# Shaping a nanobody against a MerR family regulator

The target was a MerR family transcriptional regulator from Bacillota, possibly just one domain of it. The site was mostly helical, mixing greasy patches with polar and charged side chains.

Target: MTQYTSGQFAKLANATLRTIRYYDKEGLLKPSFVASNGFRFYNDNDLIKLQQILLFKYLGFSLAEIKSMNLNDVDPLTLSNALFVQKKMVEEKIG

Starting nanobody: EVQLVESGGGVVQPGGSLRLSCVASRITIAILSMAWYRQTPGNQRDWLATIDMAGNTNYADSVKGRFTVSRDNAKNTVYLQMNSLRPEDTALYYCRDLLFNYWGQGTLVTVSS

The predicted pose of the binder on its target:
């Protein structure tokens, strides 16, 4: 199972380390493993969750709304269709 | 079903270049962050590069300055331009969807003199 340090995780996901630390603090995305020296590690499942958070944030959802969602169990194609519809709605409201 | 299909691998001399393609079907890449990884036998897949849905990119230190990831949403395709290739770049190269965790089957790149 691939594990990433907080820095590697942020870099891979095109996010800032500050964002990753903030999501941990707010309970939105916790590291999968914390080493005895306090270093935090994230895995591939965490990466999927982070990408979902970033997409919903782009679509205009608040962090509170995202935190209340349980996206881990949603079928990928169903989620993709719903996200595409939401993307169109956000773009039309802005435009 | 969703498929990612890599192509463009081959045999190239050190210092050479190759351009890899990753074509997605049954899902639009427009909402996806896409990444490239590579794998040598007996090892885990190593992350190389990411391109997010806005076109922002990031790279592993081992390939920064030599590899460039790009996307063409109209063709539902992500590319990896590999320049200044080295023997240690010999590997099976995969594209990956970071939102739904789909992987391609890989395309082989061999760099040998």
């Amino acid at each position: 199972m691939t594990q990433y340090t907080s820095g590697q995780f942020a870099k891979l996901a095109n996010a800032t380390l500050r964002t990753i630390r903030y999501y941990d603090k707010e309970g939105l995305l916790k590291p999968s493993f914390v080493a005895s020296n306090g270093f935090r590690f994230y895995n591939d499942n965490d990466l999927i969750k982070l990408q979902q958070i970033l997409l919903f944030k782009y679509l205009g959802f608040s962090l509170a709304e995202i935190k209340s969602m349980n996206l881990n169990d949603v079928d990928p194609l169903t989620l993709s269709n719903a996200l595409f519809v939401q993307k169109k709605m956000v773009e039309e409201k802005i435009g | 079903e969703v498929q990612l299909v890599e192509s463009g691998g081959g045999v190239v001399q050190p210092g050479g270049s190759l351009r890899l393609s990753c074509v997605a079907s049954r899902i639009t890449i427009a909402i996806l962050s896409m990444a490239w990884y590579r794998q040598t036998p007996g090892n885990q897949r190593d992350w190389l590069a990411t391109i997010d849905m806005a076109g922002n990119t990031n790279y592993a230190d081992s390939v920064k300055g030599r590899f460039t990831v790009s996307r063409d949403n109209a063709k539902n395709t992500v590319y990896l331009q590999m320049n200044s290739l080295r023997p240690e770049d010999t590997a099976l190269y995969y594209c990956r969807d970071l939102l739904f965790n789909y992987w391609g089957q890989g395309t082989l790149v061999t760099v040998s003199s």

All structures and binding outcomes here were computed, and none was measured. Numbering runs sequentially along each chain, not by an antibody scheme. Each mutant was built on the current lead, the best design up to that point.

## 1. p.Asn56Asp

In the nanobody's CDR2, Asn56 hydrogen-bonded through its backbone to target Asn14. With p.Asn56Asp, the binder was predicted to bind about as before, so the starting design stayed the lead. Aspartate kept the bond, as expected of a contact made by the backbone.

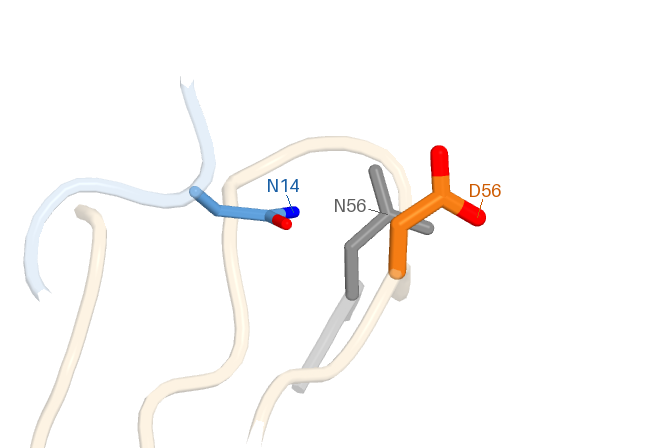
p.Asn56Asp beside target Asn14, with the old side chain gray, the new one orange and target residues blue. Here and below, any dashes link polar atoms that lie close in one sampled model; the description keeps to bonds found in a majority of the models.

## 2. p.Met53Trp

Met53, also in CDR2, lay against target Leu55 and Tyr58. The mutant's affinity was estimated to be far higher, and it became the current lead. Tryptophan kept those partners and reached target Leu54 and Lys87. Its broad ring probably covered this largely greasy patch better than slender methionine could.

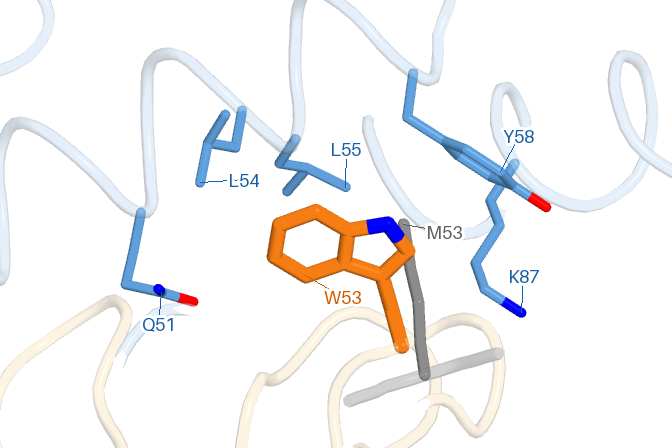
p.Met53Trp among target Gln51, Leu54, Leu55, Tyr58 and Lys87.

## 3. p.Asn58Leu, p.Tyr59Leu, p.Phe100Ile

The binder's Asn58 (CDR2) and the backbone of its Tyr59 hydrogen-bonded to target Lys11, while Phe100 (CDR3) rested on target Pro76, Leu79 and Ser80. Modelled with the target, this mutant seemed a much weaker binder. It had no reliable placement, leaving no contacts to explain the drop.

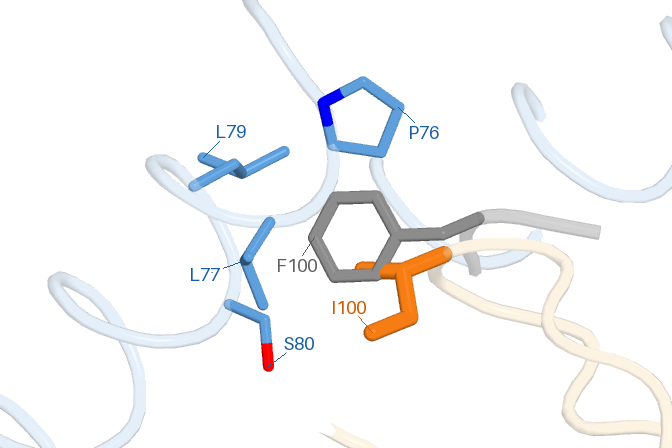
p.Phe100Ile with target Pro76, Leu77, Leu79 and Ser80.

## 4. p.Thr28Asn, p.Ala30Arg, p.Asp52Phe, p.Asn101Gly

Thr28 and Ala30 in CDR1 touched target Phe84, Asp52 in CDR2 grazed target Asn14, and Asn101 in CDR3 met target Ile48. Together the changes were predicted to favour the interaction, and all four entered the current lead.

Asn28 hydrogen-bonded to target Asn81 and, through its backbone, Ser80. Arg30 stayed on Phe84, Phe52 covered target Ala13, Asn14 and Gln51, and Gly101 almost let go of Ile48. Nearby, the backbone of binder Arg26 bonded to that of target Leu77. New hydrogen bonds and ring packing may both have helped.

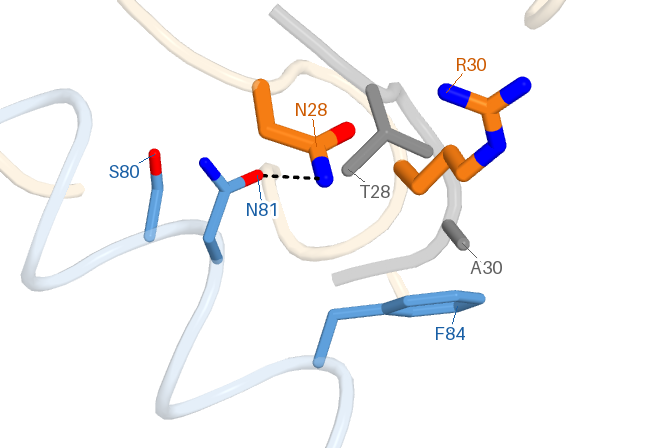
p.Thr28Asn and p.Ala30Arg near target Ser80, Asn81 and Phe84.

## 5. p.Phe52Leu, p.Asn58Asp, p.Phe100Tyr

In the current lead, Phe52 covered target Ala13, Asn14 and Gln51, Asn58 bonded to the target backbone at Lys11 and Leu12, and Phe100 sat on target Leu71, Pro76 and Leu79. The mutant was predicted to bind much less readily. No dependable complex emerged, so the cause stayed open.

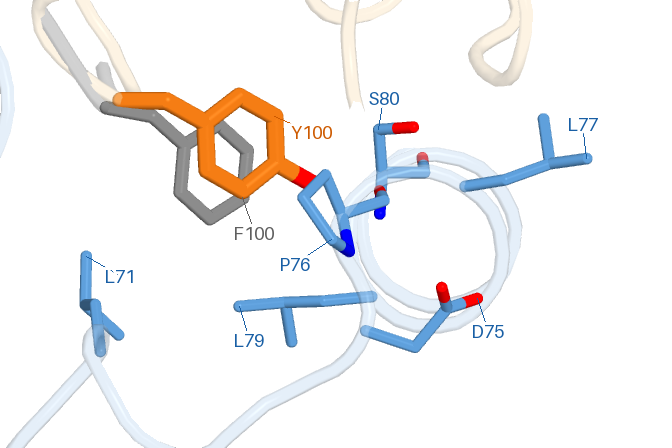
p.Phe100Tyr, laid onto the earlier design's pose, with target Leu71, Asp75, Pro76, Leu77, Leu79 and Ser80.

## 6. p.Asn28Thr, p.Arg30Ala, p.Trp53Met, p.Phe100Leu

Three changes restored starting residues: Asn28 had met target Ser80 and Asn81, Arg30 Phe84, and Trp53 Leu55, Tyr58 and Lys87. The fourth shrank Phe100 on the Pro76 patch. Estimated affinity fell far below the current lead's. Thr28 lost the hydrogen bonds, Ala30 lost Phe84, Met53 lost Lys87 and Leu100 lost Leu71, losses that probably added up.

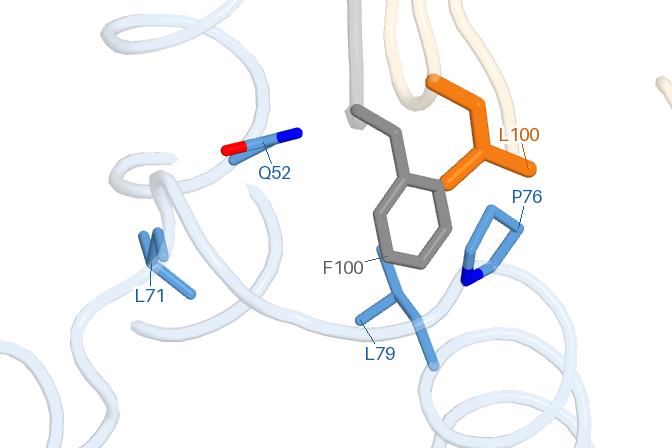
p.Phe100Leu with target Gln52, Leu71, Pro76 and Leu79.

## 7. p.Leu99Ile

Leu99 in CDR3 touched target Gln52 and Leu71, with a backbone hydrogen bond to Gln52. In the model, the mutant seemed no different as a binder and was not kept. Isoleucine preserved the bond and traded Leu71 for target Gln51, apparently an even exchange between similar side chains.

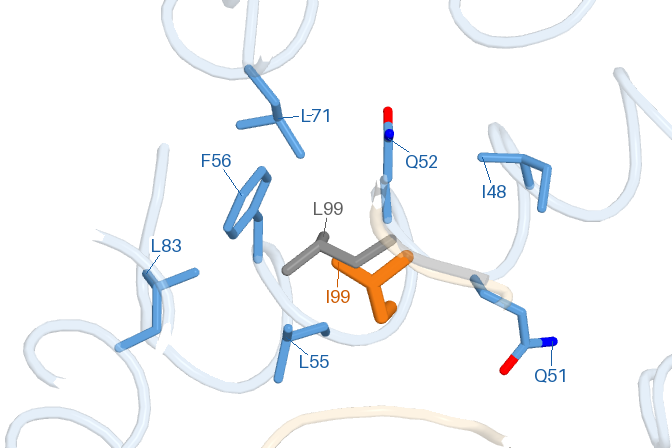
p.Leu99Ile amid target Ile48, Gln51, Gln52, Leu55, Phe56, Leu71 and Leu83.

## 8. p.Phe52Asn

The binder's Phe52 spanned target Ala13, Asn14 and Gln51. Under this change, the interaction was predicted to be disfavoured. Asparagine only brushed Asn14, much like the original aspartate, suggesting that this spot rewarded a broad ring over a short polar side chain.

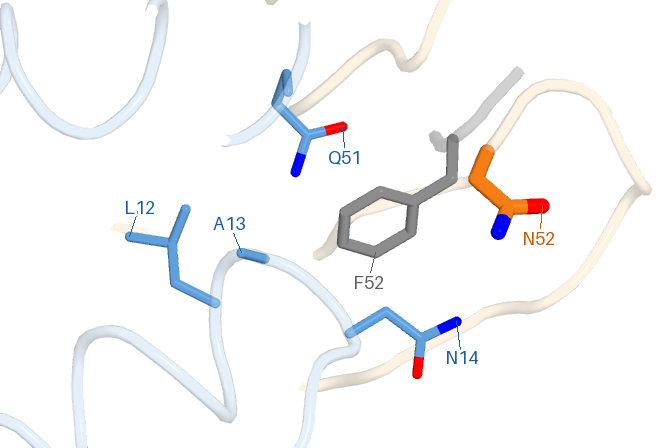
p.Phe52Asn near target Leu12, Ala13, Asn14 and Gln51.

## 9. p.Arg30Gly, p.Ile31Leu, p.Trp53Phe, p.Gly101Asn

Arg30 touched target Phe84, and neighbouring Ile31 nestled among target Leu55, Ser80, Leu83, Phe84 and Lys87. Trp53 occupied the Tyr58 patch, and Gly101 skimmed Ile48. The mutant was expected to bind far less readily.

Gly30 made no lasting contact and Leu31 kept only Phe84 and Lys87, whereas Phe53 still covered its patch and Asn101 regained Ile48. Looser CDR1 packing was a plausible cause, though not an isolated one.

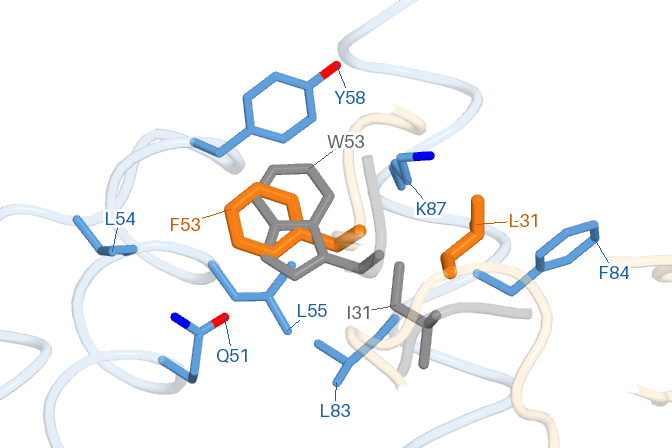
p.Ile31Leu and p.Trp53Phe with target Gln51, Leu54, Leu55, Tyr58, Leu83, Phe84 and Lys87.

## 10. p.Phe52Tyr, p.Asp97Asn, p.Leu99Phe, p.Phe100Leu

Phe52 lay by target Asn14, while in CDR3 Asp97 grazed target Ile48, Leu99 met Gln52 and Leu71, and Phe100 covered the Pro76 patch. Affinity was estimated to be far lower than the current lead's. The binding position was too uncertain to show why.

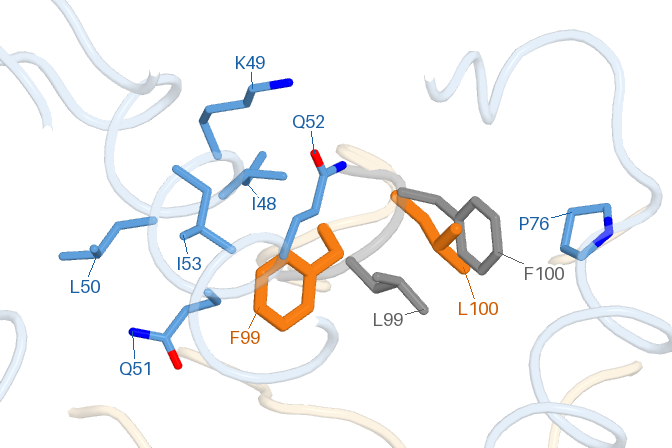
p.Leu99Phe and p.Phe100Leu, laid onto the earlier design's pose, with target Ile48 through Ile53 and Pro76.

## 11. p.Asn28Thr, p.Trp53Met, p.Gly101Asn

Starting residues replaced Asn28 (on target Ser80 and Asn81), Trp53 (on Leu55, Tyr58 and Lys87) and Gly101 (near Ile48). The modelled mutant appeared a far weaker binder and found no convincing fit. Losing tryptophan probably contributed, given mutant 2.

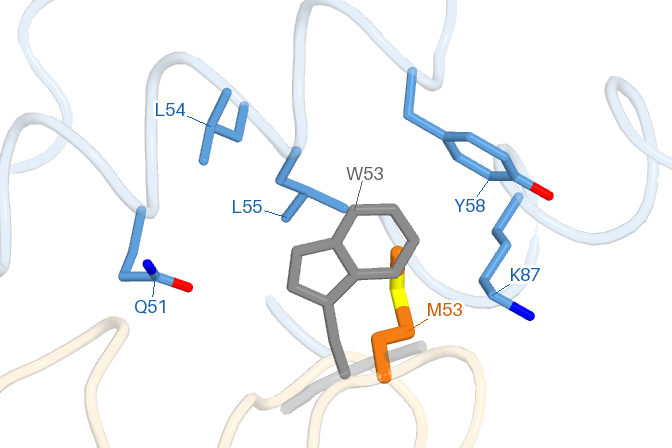
p.Trp53Met with target Gln51, Leu54, Leu55, Tyr58 and Lys87.

## 12. p.Ile27Val, p.Arg96Ser, p.Gly101Phe, p.Tyr102Arg

Ile27 (CDR1) and Tyr102 (CDR3) touched target Pro76. Arg96 (CDR3) hydrogen-bonded to target Asn45 and the Asp44 backbone and leaned on Ile48, which Gly101 skimmed. Interaction was predicted to be strongly disfavoured. Without a trustworthy structure, no one change could be blamed.

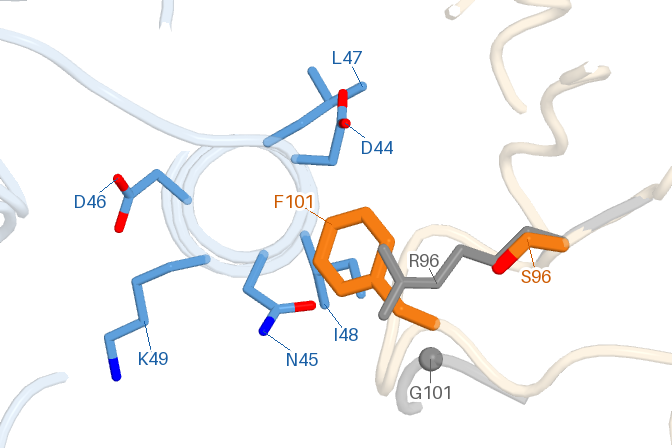
p.Gly101Phe and p.Arg96Ser, laid onto the earlier design's pose, beside target Asp44 through Lys49.

## 13. p.Arg26Val, p.Asn58Ile, p.Asp97Asn, p.Phe100Leu

Arg26 and Asn58 bonded to the target backbone, at Leu77 and at Lys11 and Leu12 respectively. Asp97 brushed target Ile48, and Phe100 covered the Pro76 patch. This mutant was predicted to bind far less readily, and its unsettled placement offered no explanation.

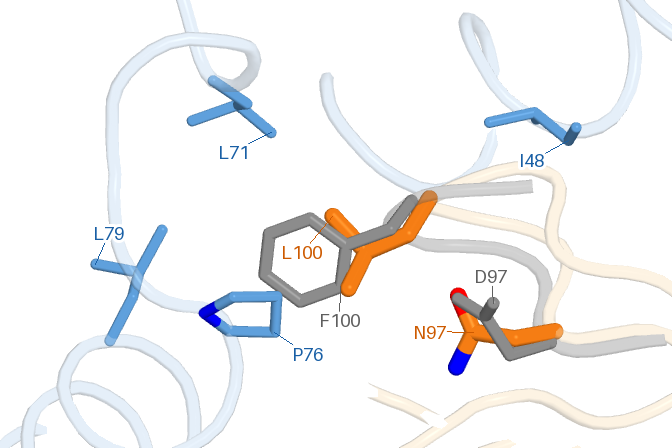
p.Phe100Leu and p.Asp97Asn, laid onto the earlier design's pose, with target Ile48, Leu71, Pro76 and Leu79.

## 14. p.Phe100Thr

Here Phe100, resting on target Leu71, Pro76 and Leu79, changed alone. Estimated affinity dropped far below the current lead's. Threonine reached only Pro76, and binder Val2, Arg26 and Ile27 lost their hold on target Pro76 and Leu77. The ring likely both filled this hydrophobic patch and steadied its neighbours.

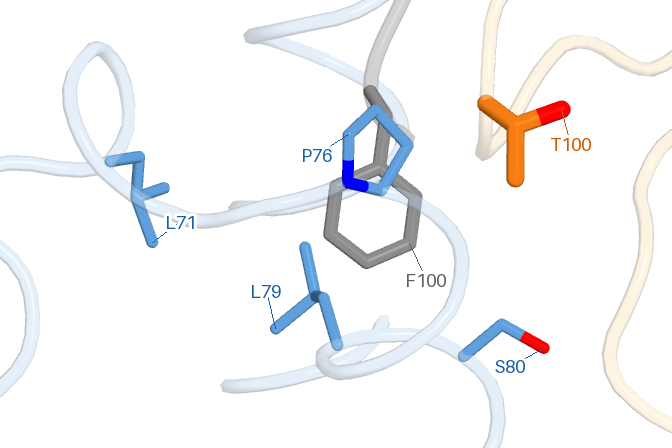
p.Phe100Thr with target Leu71, Pro76, Leu79 and Ser80.

## 15. p.Ile31Met, p.Asp97Asn, p.Phe100Met, p.Gly101Asp

Ile31 sat between target Leu55 and the helix bearing Phe84, Phe100 covered the Pro76 patch, and Asp97 and Gly101 grazed Ile48. In the model, the mutant looked a much weaker binder.

The nanobody shifted: Met31 kept only target Leu83 and Lys87, Met100 only Pro76, and Asn97 lost contact. Asp101 came close to target Asp44, so charge repulsion may have compounded the poorer packing.

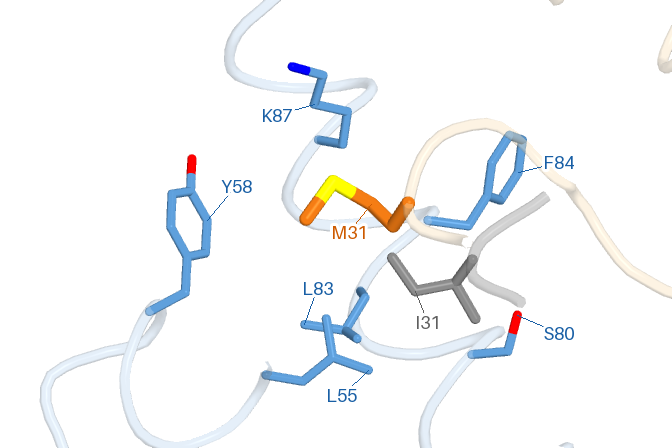
p.Ile31Met among target Leu55, Tyr58, Ser80, Leu83, Phe84 and Lys87.

## 16. p.Leu32Val, p.Ala54Leu, p.Arg96Leu

The binder's Leu32 (CDR1) and Ala54 (CDR2) had no stable target contact, while Arg96 bonded to target Asp44 and Asn45 and touched Ile48. The changes were predicted to favour the interaction, and all three were kept.

Val32 still made no steady contact, but binder Leu54 reached target Tyr58. Leu96 gave up the hydrogen bonds yet stayed on Ile48, and binder Arg26 gained a salt bridge to target Asp75. Extra hydrophobic cover and that ion pair may have outweighed the lost bonds.

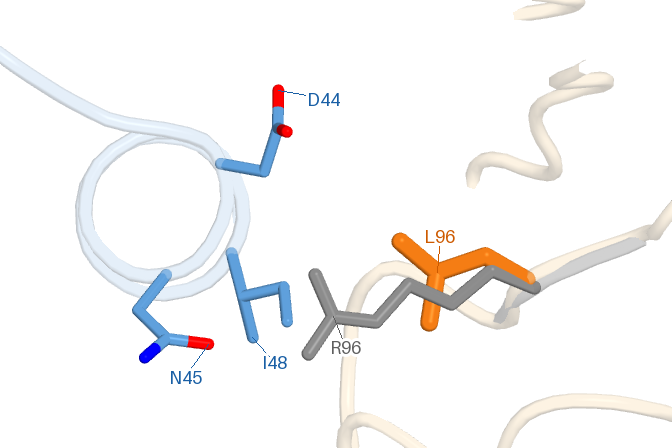
p.Arg96Leu with target Asp44, Asn45 and Ile48.

## What the target wanted

The best design was mutant 16, which also carried the changes from mutants 2 and 4. Its interface was modelled with confidence, and it was predicted to bind far better than the start.

Final nanobody: EVQLVESGGGVVQPGGSLRLSCVASRINIRIVSMAWYRQTPGNQRDWLATIFWLGNTNYADSVKGRFTVSRDNAKNTVYLQMNSLRPEDTALYYCLDLLFGYWGQGTLVTVSS

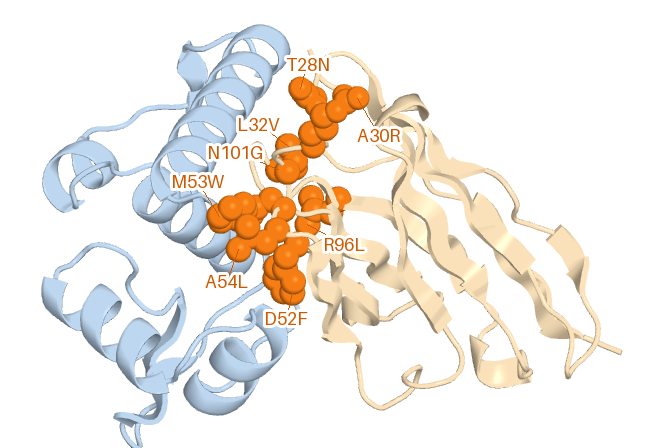
The final complex, with the target pale blue, the binder pale orange and side chains that differ from the start as orange spheres.

The predictions favoured three aromatic anchors on the binder, each supported by a single change: Trp53 on target Leu55, Tyr58 and Lys87; Phe100 on target Pro76 and Leu79; and Phe52 on target Ala13, Asn14 and Gln51.

Support for other positions came only from combined changes. There, the models favoured branched hydrophobic side chains: Ile31 against target Leu55 and the Phe84 helix, Leu54 on target Tyr58 and Leu96 on target Ile48. Around them, the binder's Asn28 and Asn58 supplied hydrogen bonds, Arg30 lay on target Phe84, and Arg26 paired with target Asp75. Position 56 tolerated asparagine or aspartate, and position 99 leucine or isoleucine.

The predictions argued against short polar residues at binder positions 52 and 100, methionine at 53 and, more tentatively, a negative charge at 101 near target Asp44. Every mutant that replaced Phe100 was predicted to bind far worse, although only threonine was tried alone.